# A helical minibinder against a RelE/ParE family toxin

The binder covers a surface where a helix, neighbouring strands and loops meet, mixing aromatic and aliphatic side chains with charged ones. This surface belongs to a RelE/ParE family toxin from a type II toxin-antitoxin system. All structures here are computed, so every effect on binding is a prediction rather than a measurement.

Target sequence: MTYTVLLPPKAAHSIDKIGEPMRTRIKERLAELKEDPEKKGSRLRHTEFWRLRIGDYRAIYELKRERRQVIVLYVGHRRNVYDDFSRIL

Starting binder, 90 residues: SEYERTLNELGEGLQEFERLSGVNVARILFDVSFLLSGDDPPSNEQRRIIRIIGRKVREAYNRARGSNRRISRVYRRMRRLLRRLLRLVQ

Structure prediction before any mutation:
């Protein structure tokens, strides 16, 4: 079962600001979410959000199983995740 | 660990609080989940986040129009769990 990975503008912008080779690595890891997104990342307990680890970076995403969509809500360095994602909520 | 168990109990308390009160706790649950995630920040950052959770829980309780004995009981339990968390991280 294949998912569509959606990158809203804010997440796409964040990825574009990240230098190589990490930007390419992030894009490749996000593309892997097309297949088995529940196996590639892990659910944040007590929430509906999922997290993918990419070296020192993190992607936070939602799964819309009925639409077969992965919505990437945030990408950033692990040290910034709490403060950055808390603002989005 | 006792830290992780206490965080899980707090998450369960938040879910029960939301069920009883109707007050949305999703933002608070994210804070708890972040501390559980294993991307453990330094102790000073853990303490900062625990204090943020405490403020949000108090604000949520104030919105719950909190005359209900069940809601008050869950709130007091969450306060005890938060105090335990602060002790565990020093």
């Amino acid at each position: 079962m294949t998912y569509t990975v959606l990158l809203p503008p804010k997440a796409a912008h964040s990825i574009d600001k990240i230098g190589e080779p990490m930007r390419t690595r992030i894009k490749e890891r996000l593309a892997e979410l097309k297949e088995d997104p529940e196996k590639k990342g892990s659910r944040l307990r007590h929430t509906e959000f999922w997290r993918l680890r990419i070296g020192d970076y993190r992607a936070i995403y939602e799964l819309k199983r009925e639409r077969r969509q992965v919505i990437v809500l945030y990408v950033g360095h692990r040290r910034n995740v709490y403060d950055d994602f808390s603002r989005i909520l | 660990s006792e830290y992780e168990r206490t965080l899980n109990e707090l998450g369960e308390g938040l879910q029960e609080f939301e069920r009883l009160s109707g007050v949305n706790v999703a933002r608070i649950l994210f804070d708890v989940s972040f501390l559980l995630s294993g991307d453990d920040p330094p102790s000073n950052e853990q303490r900062r986040i625990i204090r943020i959770i405490g403020r949000k829980v108090r604000e949520a309780y104030n919105r719950a129009r909190g005359s209900n004995r069940r809601i008050s009981r869950v709130y007091r339990r969450m306060r005890r769990l938060l105090r335990r968390l602060l002790r565990l991280v020093q």

Each variant makes one replacement in the baseline, the best design so far, and is compared with it. Only a superior variant is carried forward.

## The outer helices and the binder's loop

What does R79M do in the binder's fourth helix? It leaves the design about level with the baseline by the score. Neither arginine nor methionine keeps a lasting contact with the target here, which probably explains why losing the charge matters so little.

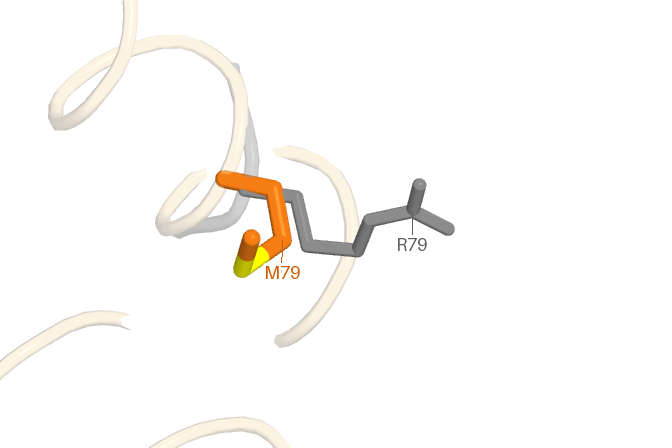
R79M has no target residue near enough to draw; close-ups show the old side chain in gray, the new one in orange and target residues in blue. In every panel, a dashed line is a polar contact in that particular model; the text goes by what most predictions agree on, which may be fewer bonds.

How does D39S fare in the loop after the second helix? This variant is inferior by the score. The binder's Asp39 forms salt bridges with the target's Arg51, Arg53 and Arg58, whereas serine holds no steady contact. Binder Phe30 also loses its packing against target Tyr82. The arginine cluster appears to favor a negative partner, and Asp39 stays.

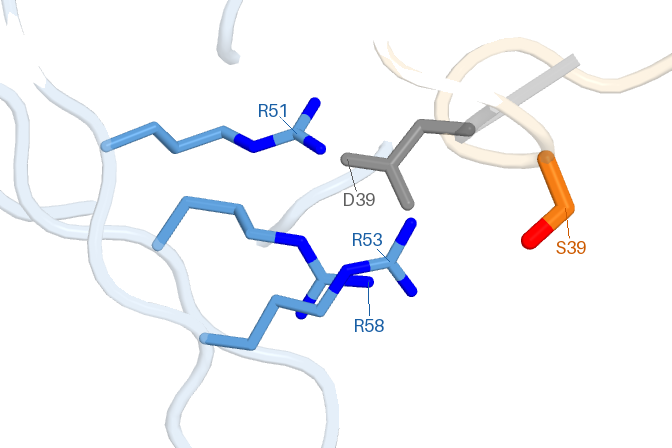
D39S is shown with the target's Arg51, Arg53 and Arg58.

What follows from G11H in the first helix? By the score, little changes, and glycine remains. Gly11 only grazes the target's His46, while histidine rests against it. Other contacts shift both ways: binder Phe30 gains target Phe49, for example, but binder Leu29 loses His46. The gains and losses may cancel.

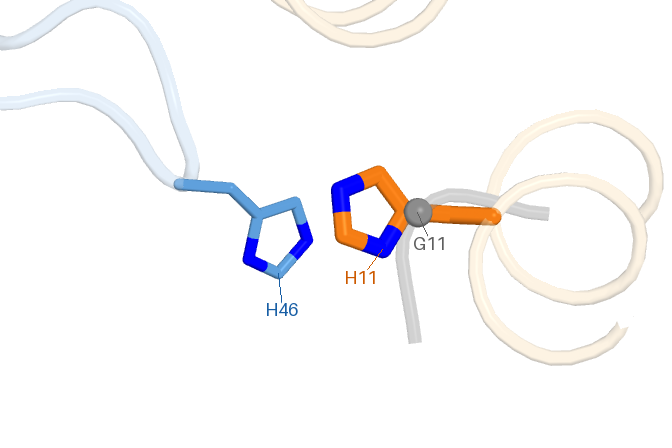
G11H appears beside the target's His46.

## The second helix and its far end

How does the design respond to F30D in the second helix? It is far inferior by the score. The binder's Phe30 nestles against the target's Tyr82, Phe85 and Leu89, but with aspartate the binder cannot be placed reliably. A short, charged side chain is probably a poor match for this hydrophobic patch, where it would shed water without finding a countercharge.

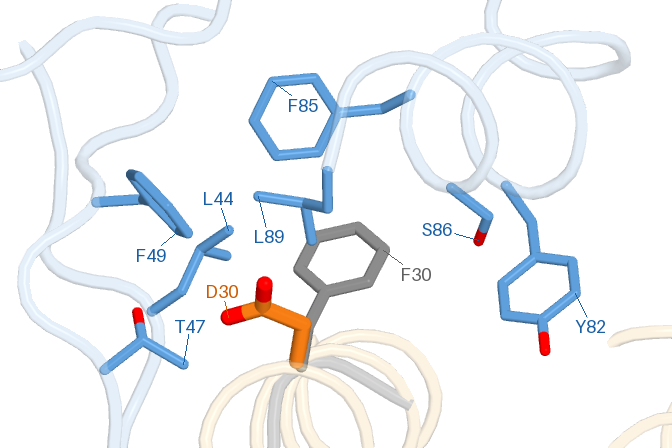
F30D is laid onto the earlier design's pose, with target residues including Tyr82, Phe85 and Leu89.

Does G38Q, just past that helix, make a difference? The variant roughly ties with the baseline and is not kept. Glycine brushes the target's Arg53, and glutamine brushes Arg51 instead. The binder's neighbouring Asp39 loses its salt bridges to target Arg51 and Arg58, which suggests that it need not engage the whole cluster at once.

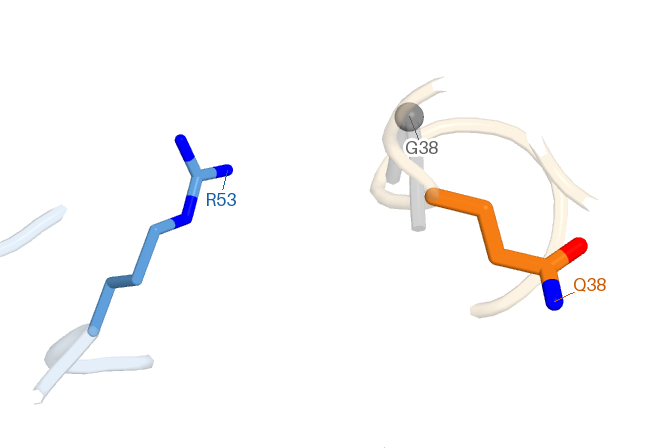
G38Q is drawn with the target's Arg53.

What happens with F34W in the second helix? The variant is superior by the score and becomes the baseline. Phenylalanine lies against Val81 and Tyr82 on the target's helix. Tryptophan keeps both and also reaches Arg51 on a target strand, so its broader ring plausibly covers more of the surface while preserving the nonpolar fit.

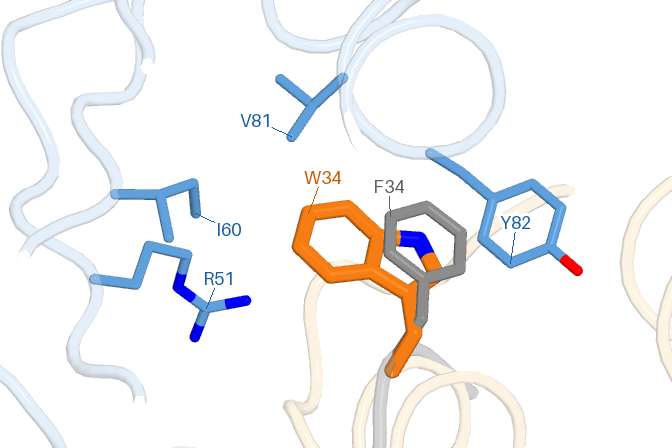
F34W is shown among the target's Arg51, Ile60, Val81 and Tyr82.

And A26R, earlier in the same helix? This too is superior by the score, and Arg26 is carried forward. Alanine has no lasting contact, while arginine just reaches the target's Phe49, Glu62 and Leu89. A long, positive side chain may benefit from the nearby glutamate, although such light contacts explain the gain only in part.

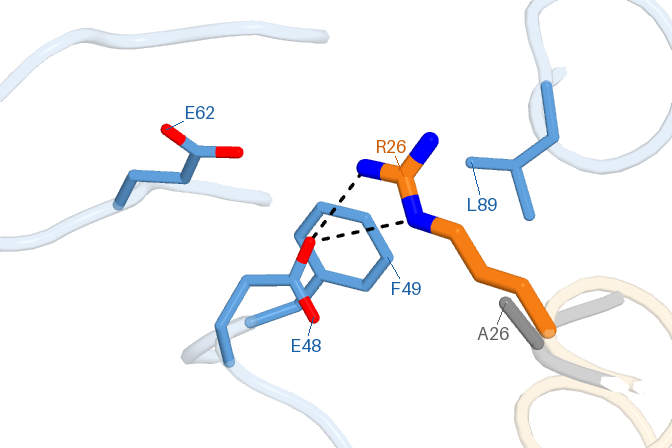
A26R appears with the target's Glu48, Phe49, Glu62 and Leu89.

Where does L29I, also in the second helix, leave the design? By the score it is inferior, so leucine stays. Both isomers lean on the target's His46, and binder Ser33 even gains a hydrogen bond to the backbone of target Arg45. The contacts do not explain the result; isoleucine's branch near the backbone may suit the helix less well.

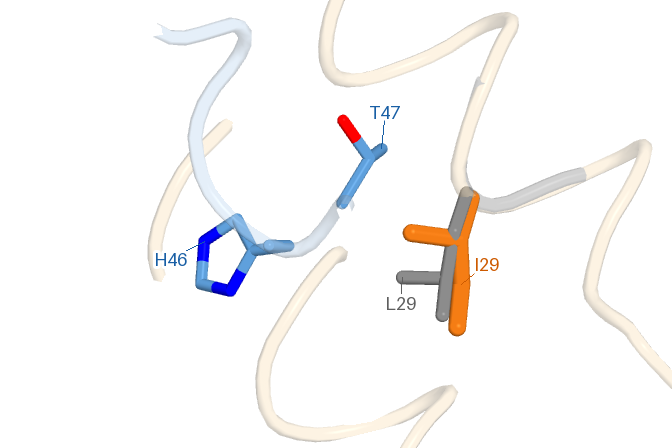
L29I is drawn beside the target's His46 and Thr47.

What comes of F30M, one position along? The result is far inferior by the score, and Phe30 is retained. In this baseline its ring touches the target's Leu44, Tyr82, Phe85 and Leu89. Methionine adds Thr47 and Phe49 but gives up Tyr82. Together with the aspartate variant, this suggests that the patch favors a flat, rigid aromatic ring, and that hydrophobicity alone is insufficient.

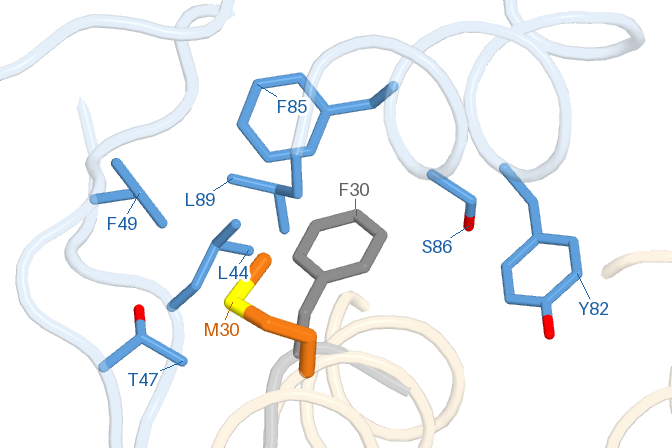
F30M is shown with target residues including Leu44, Thr47, Phe49, Tyr82 and Phe85.

## Along the target's Arg45 loop

What is the effect of L36A, late in the second helix? The score is essentially unchanged, and leucine stays. Leu36 skims the target's Arg45 and His46, while alanine makes no persistent contact. Elsewhere, binder Gln15 picks up His46 and binder Asn8 stops packing against Arg45. The leucine seems to contribute little in this baseline.

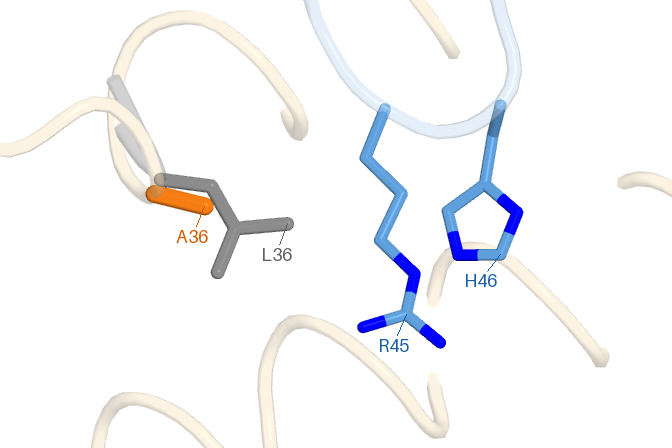
L36A appears beside the target's Arg45 and His46.

How does S37D compare, at the end of that helix? It is superior by the score and joins the baseline. Serine hydrogen-bonds to the target's Arg51 through both side chain and backbone. Aspartate keeps the backbone bond, settles against target Leu44 and Arg45, and engages Arg45 with a salt bridge and a hydrogen bond to its backbone.

Binder Glu4 also gains a salt bridge to Arg45, and binder Glu45 no longer sits near the like-charged target Asp83. Better charge matching is a likely reason for the gain.

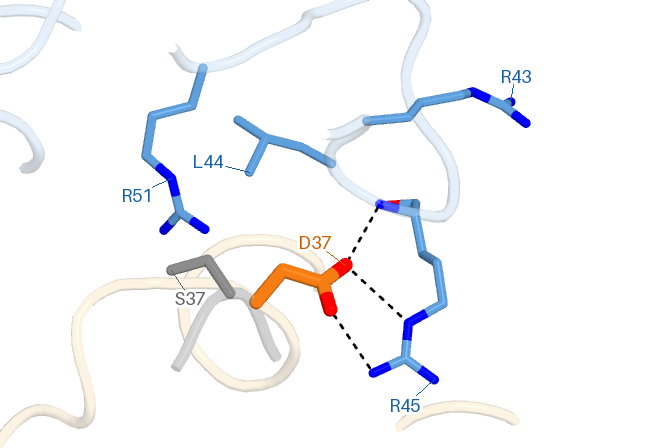
S37D is drawn with the target's Arg43, Leu44, Arg45 and Arg51.

What about N8W in the first helix? By the score, this variant is far inferior, and it is dropped. Asparagine hydrogen-bonds to the target's His46, whereas tryptophan presses against Arg45 and His46. Binder Glu12 and Leu29 gain contacts with His46, and binder Glu4 loses its salt bridge to Arg45. Despite the added packing, a bulky ring may disturb the fit against this polar loop.

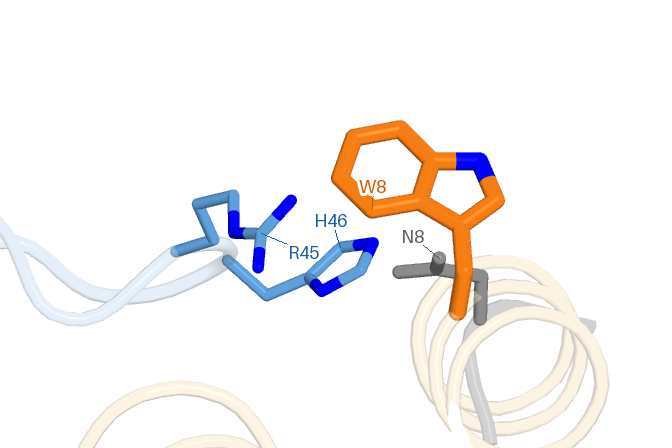
N8W is shown against the target's Arg45 and His46.

How does N8D do at the same position? It comes out about even with the baseline, which keeps Asn8. Aspartate preserves the hydrogen bond to target His46 and adds a salt bridge to Arg45. That arginine already pairs with the binder's Glu4 and Asp37, so another acid may have little to add.

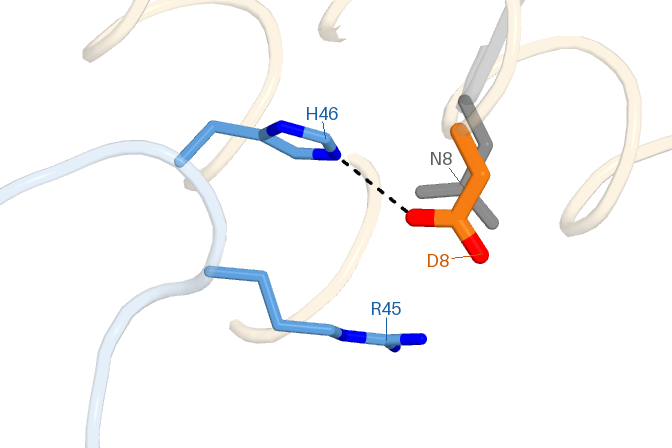
N8D appears with the target's Arg45 and His46.

What does S33Y do in the middle of the second helix? It makes the design far inferior by the score. The binder's Ser33 fits against target Leu44 and hydrogen-bonds to the backbone of Arg45. Tyrosine trades both for contact with target His46, while the binder's Glu4, Asn8 and Arg27 lose polar contacts. Such scattered losses suggest that the ring is too large and displaces the binder.

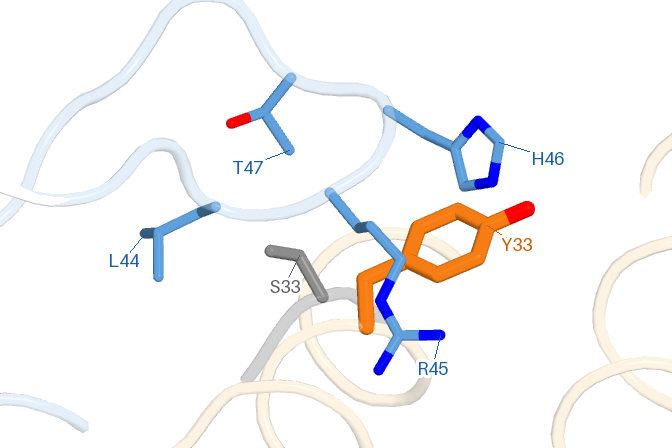
S33Y is drawn with the target's Leu44, Arg45, His46 and Thr47.

And S33G at that same site? This variant is superior by the score and becomes the baseline. Glycine gives up serine's hydrogen bond and only lightly meets the target's Leu44, Arg45 and Thr47. Meanwhile binder Phe30 reaches target Ile60, the backbone of binder Gly38 bonds to target Arg51, and binder Asp39 exchanges its bridges to Arg51 and Arg53 for packing against target Arg78. Glycine usually costs helix stability, but here it may let the surfaces settle closer together.

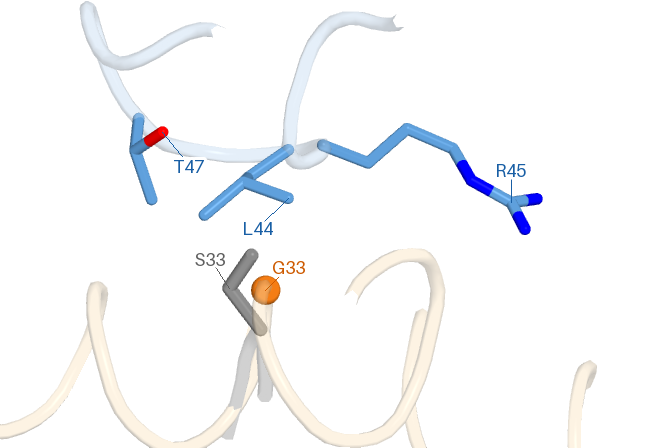
S33G is shown beside the target's Leu44, Arg45 and Thr47.

## Polar contacts at the target's Arg45 and Tyr82

How does E4Q fare near the start of the first helix? The score hardly separates it from the baseline, so Glu4 remains. Glutamate lies along the target's Arg45 and forms a salt bridge, while neutral glutamine scarcely reaches it. The bridge appears dispensable, perhaps because binder Asp37 still supplies a countercharge.

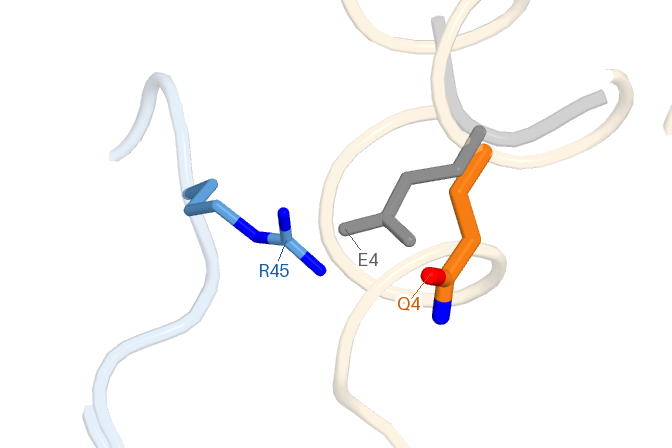
E4Q appears next to the target's Arg45.

What results from D31M in the second helix? The variant is inferior by the score and is not adopted. Aspartate both touches the target's Tyr82 and hydrogen-bonds to it, whereas methionine keeps only the packing. Binder Phe30 also loses target Ile60 while gaining Ser86. The tyrosine's hydroxyl probably favors a good hydrogen-bond acceptor here.

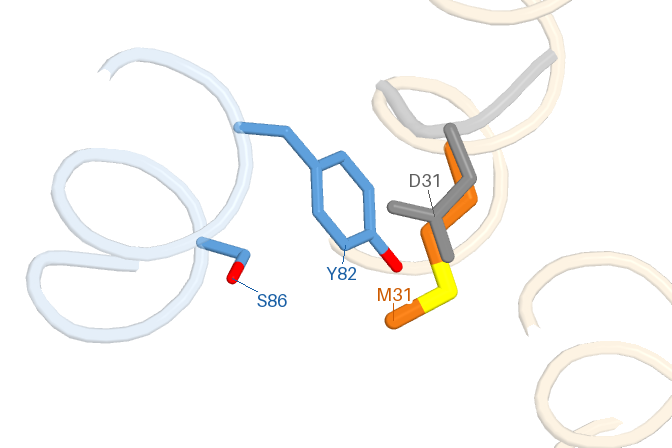
D31M is drawn with the target's Tyr82 and Ser86.

## The whole interface

The best design combines F34W, A26R, S37D and S33G. It is far superior to the start by the score, and its interface is predicted with confidence.

Final binder: SEYERTLNELGEGLQEFERLSGVNVRRILFDVGWLLDGDDPPSNEQRRIIRIIGRKVREAYNRARGSNRRISRVYRRMRRLLRRLLRLVQ

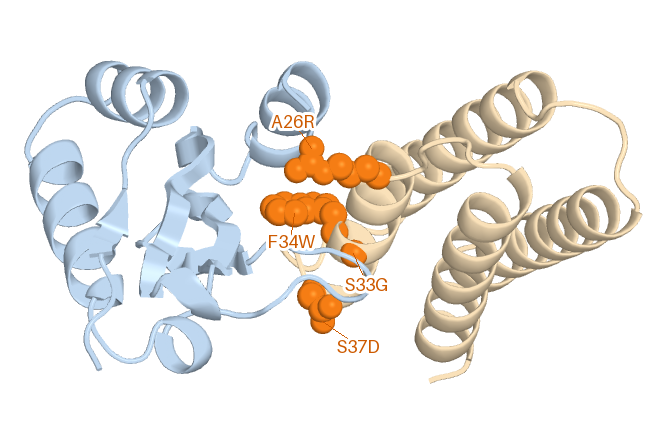
The final complex shows the target in pale blue and the binder in pale orange, with side chains that differ from the start as orange spheres.

The predictions favor a binder whose second helix carries the interface. At its centre, they favor phenylalanine at position 30, against the target's Leu44, Phe49, Ile60, Tyr82, Phe85 and Leu89. Tryptophan at 34 covers target Val81 and Tyr82, aspartate at 31 hydrogen-bonds to that tyrosine, and glycine at 33 appears to leave room for the target's loop.

Around this core, the predictions favor complementary charges. In the final model, binder Asp37 pairs with target Arg45, binder Asp39 with target Arg58 and Arg78, and binder Arg26 with target Glu48 and Glu62. Binder positions 4, 11, 36, 38 and 79 tolerate the replacements tried, as does aspartate at 8, without a clear benefit.

For predicted binding, the main things to avoid in the binder are aspartate or methionine in place of the ring at 30, and bulky aromatics at 8 or 33. Smaller penalties come with isoleucine at 29 and with losing the aspartate at 31 or 39. Extra contacts alone do not ensure a better design: the predictions favor side chains whose size, shape and charge suit the part of the target they face.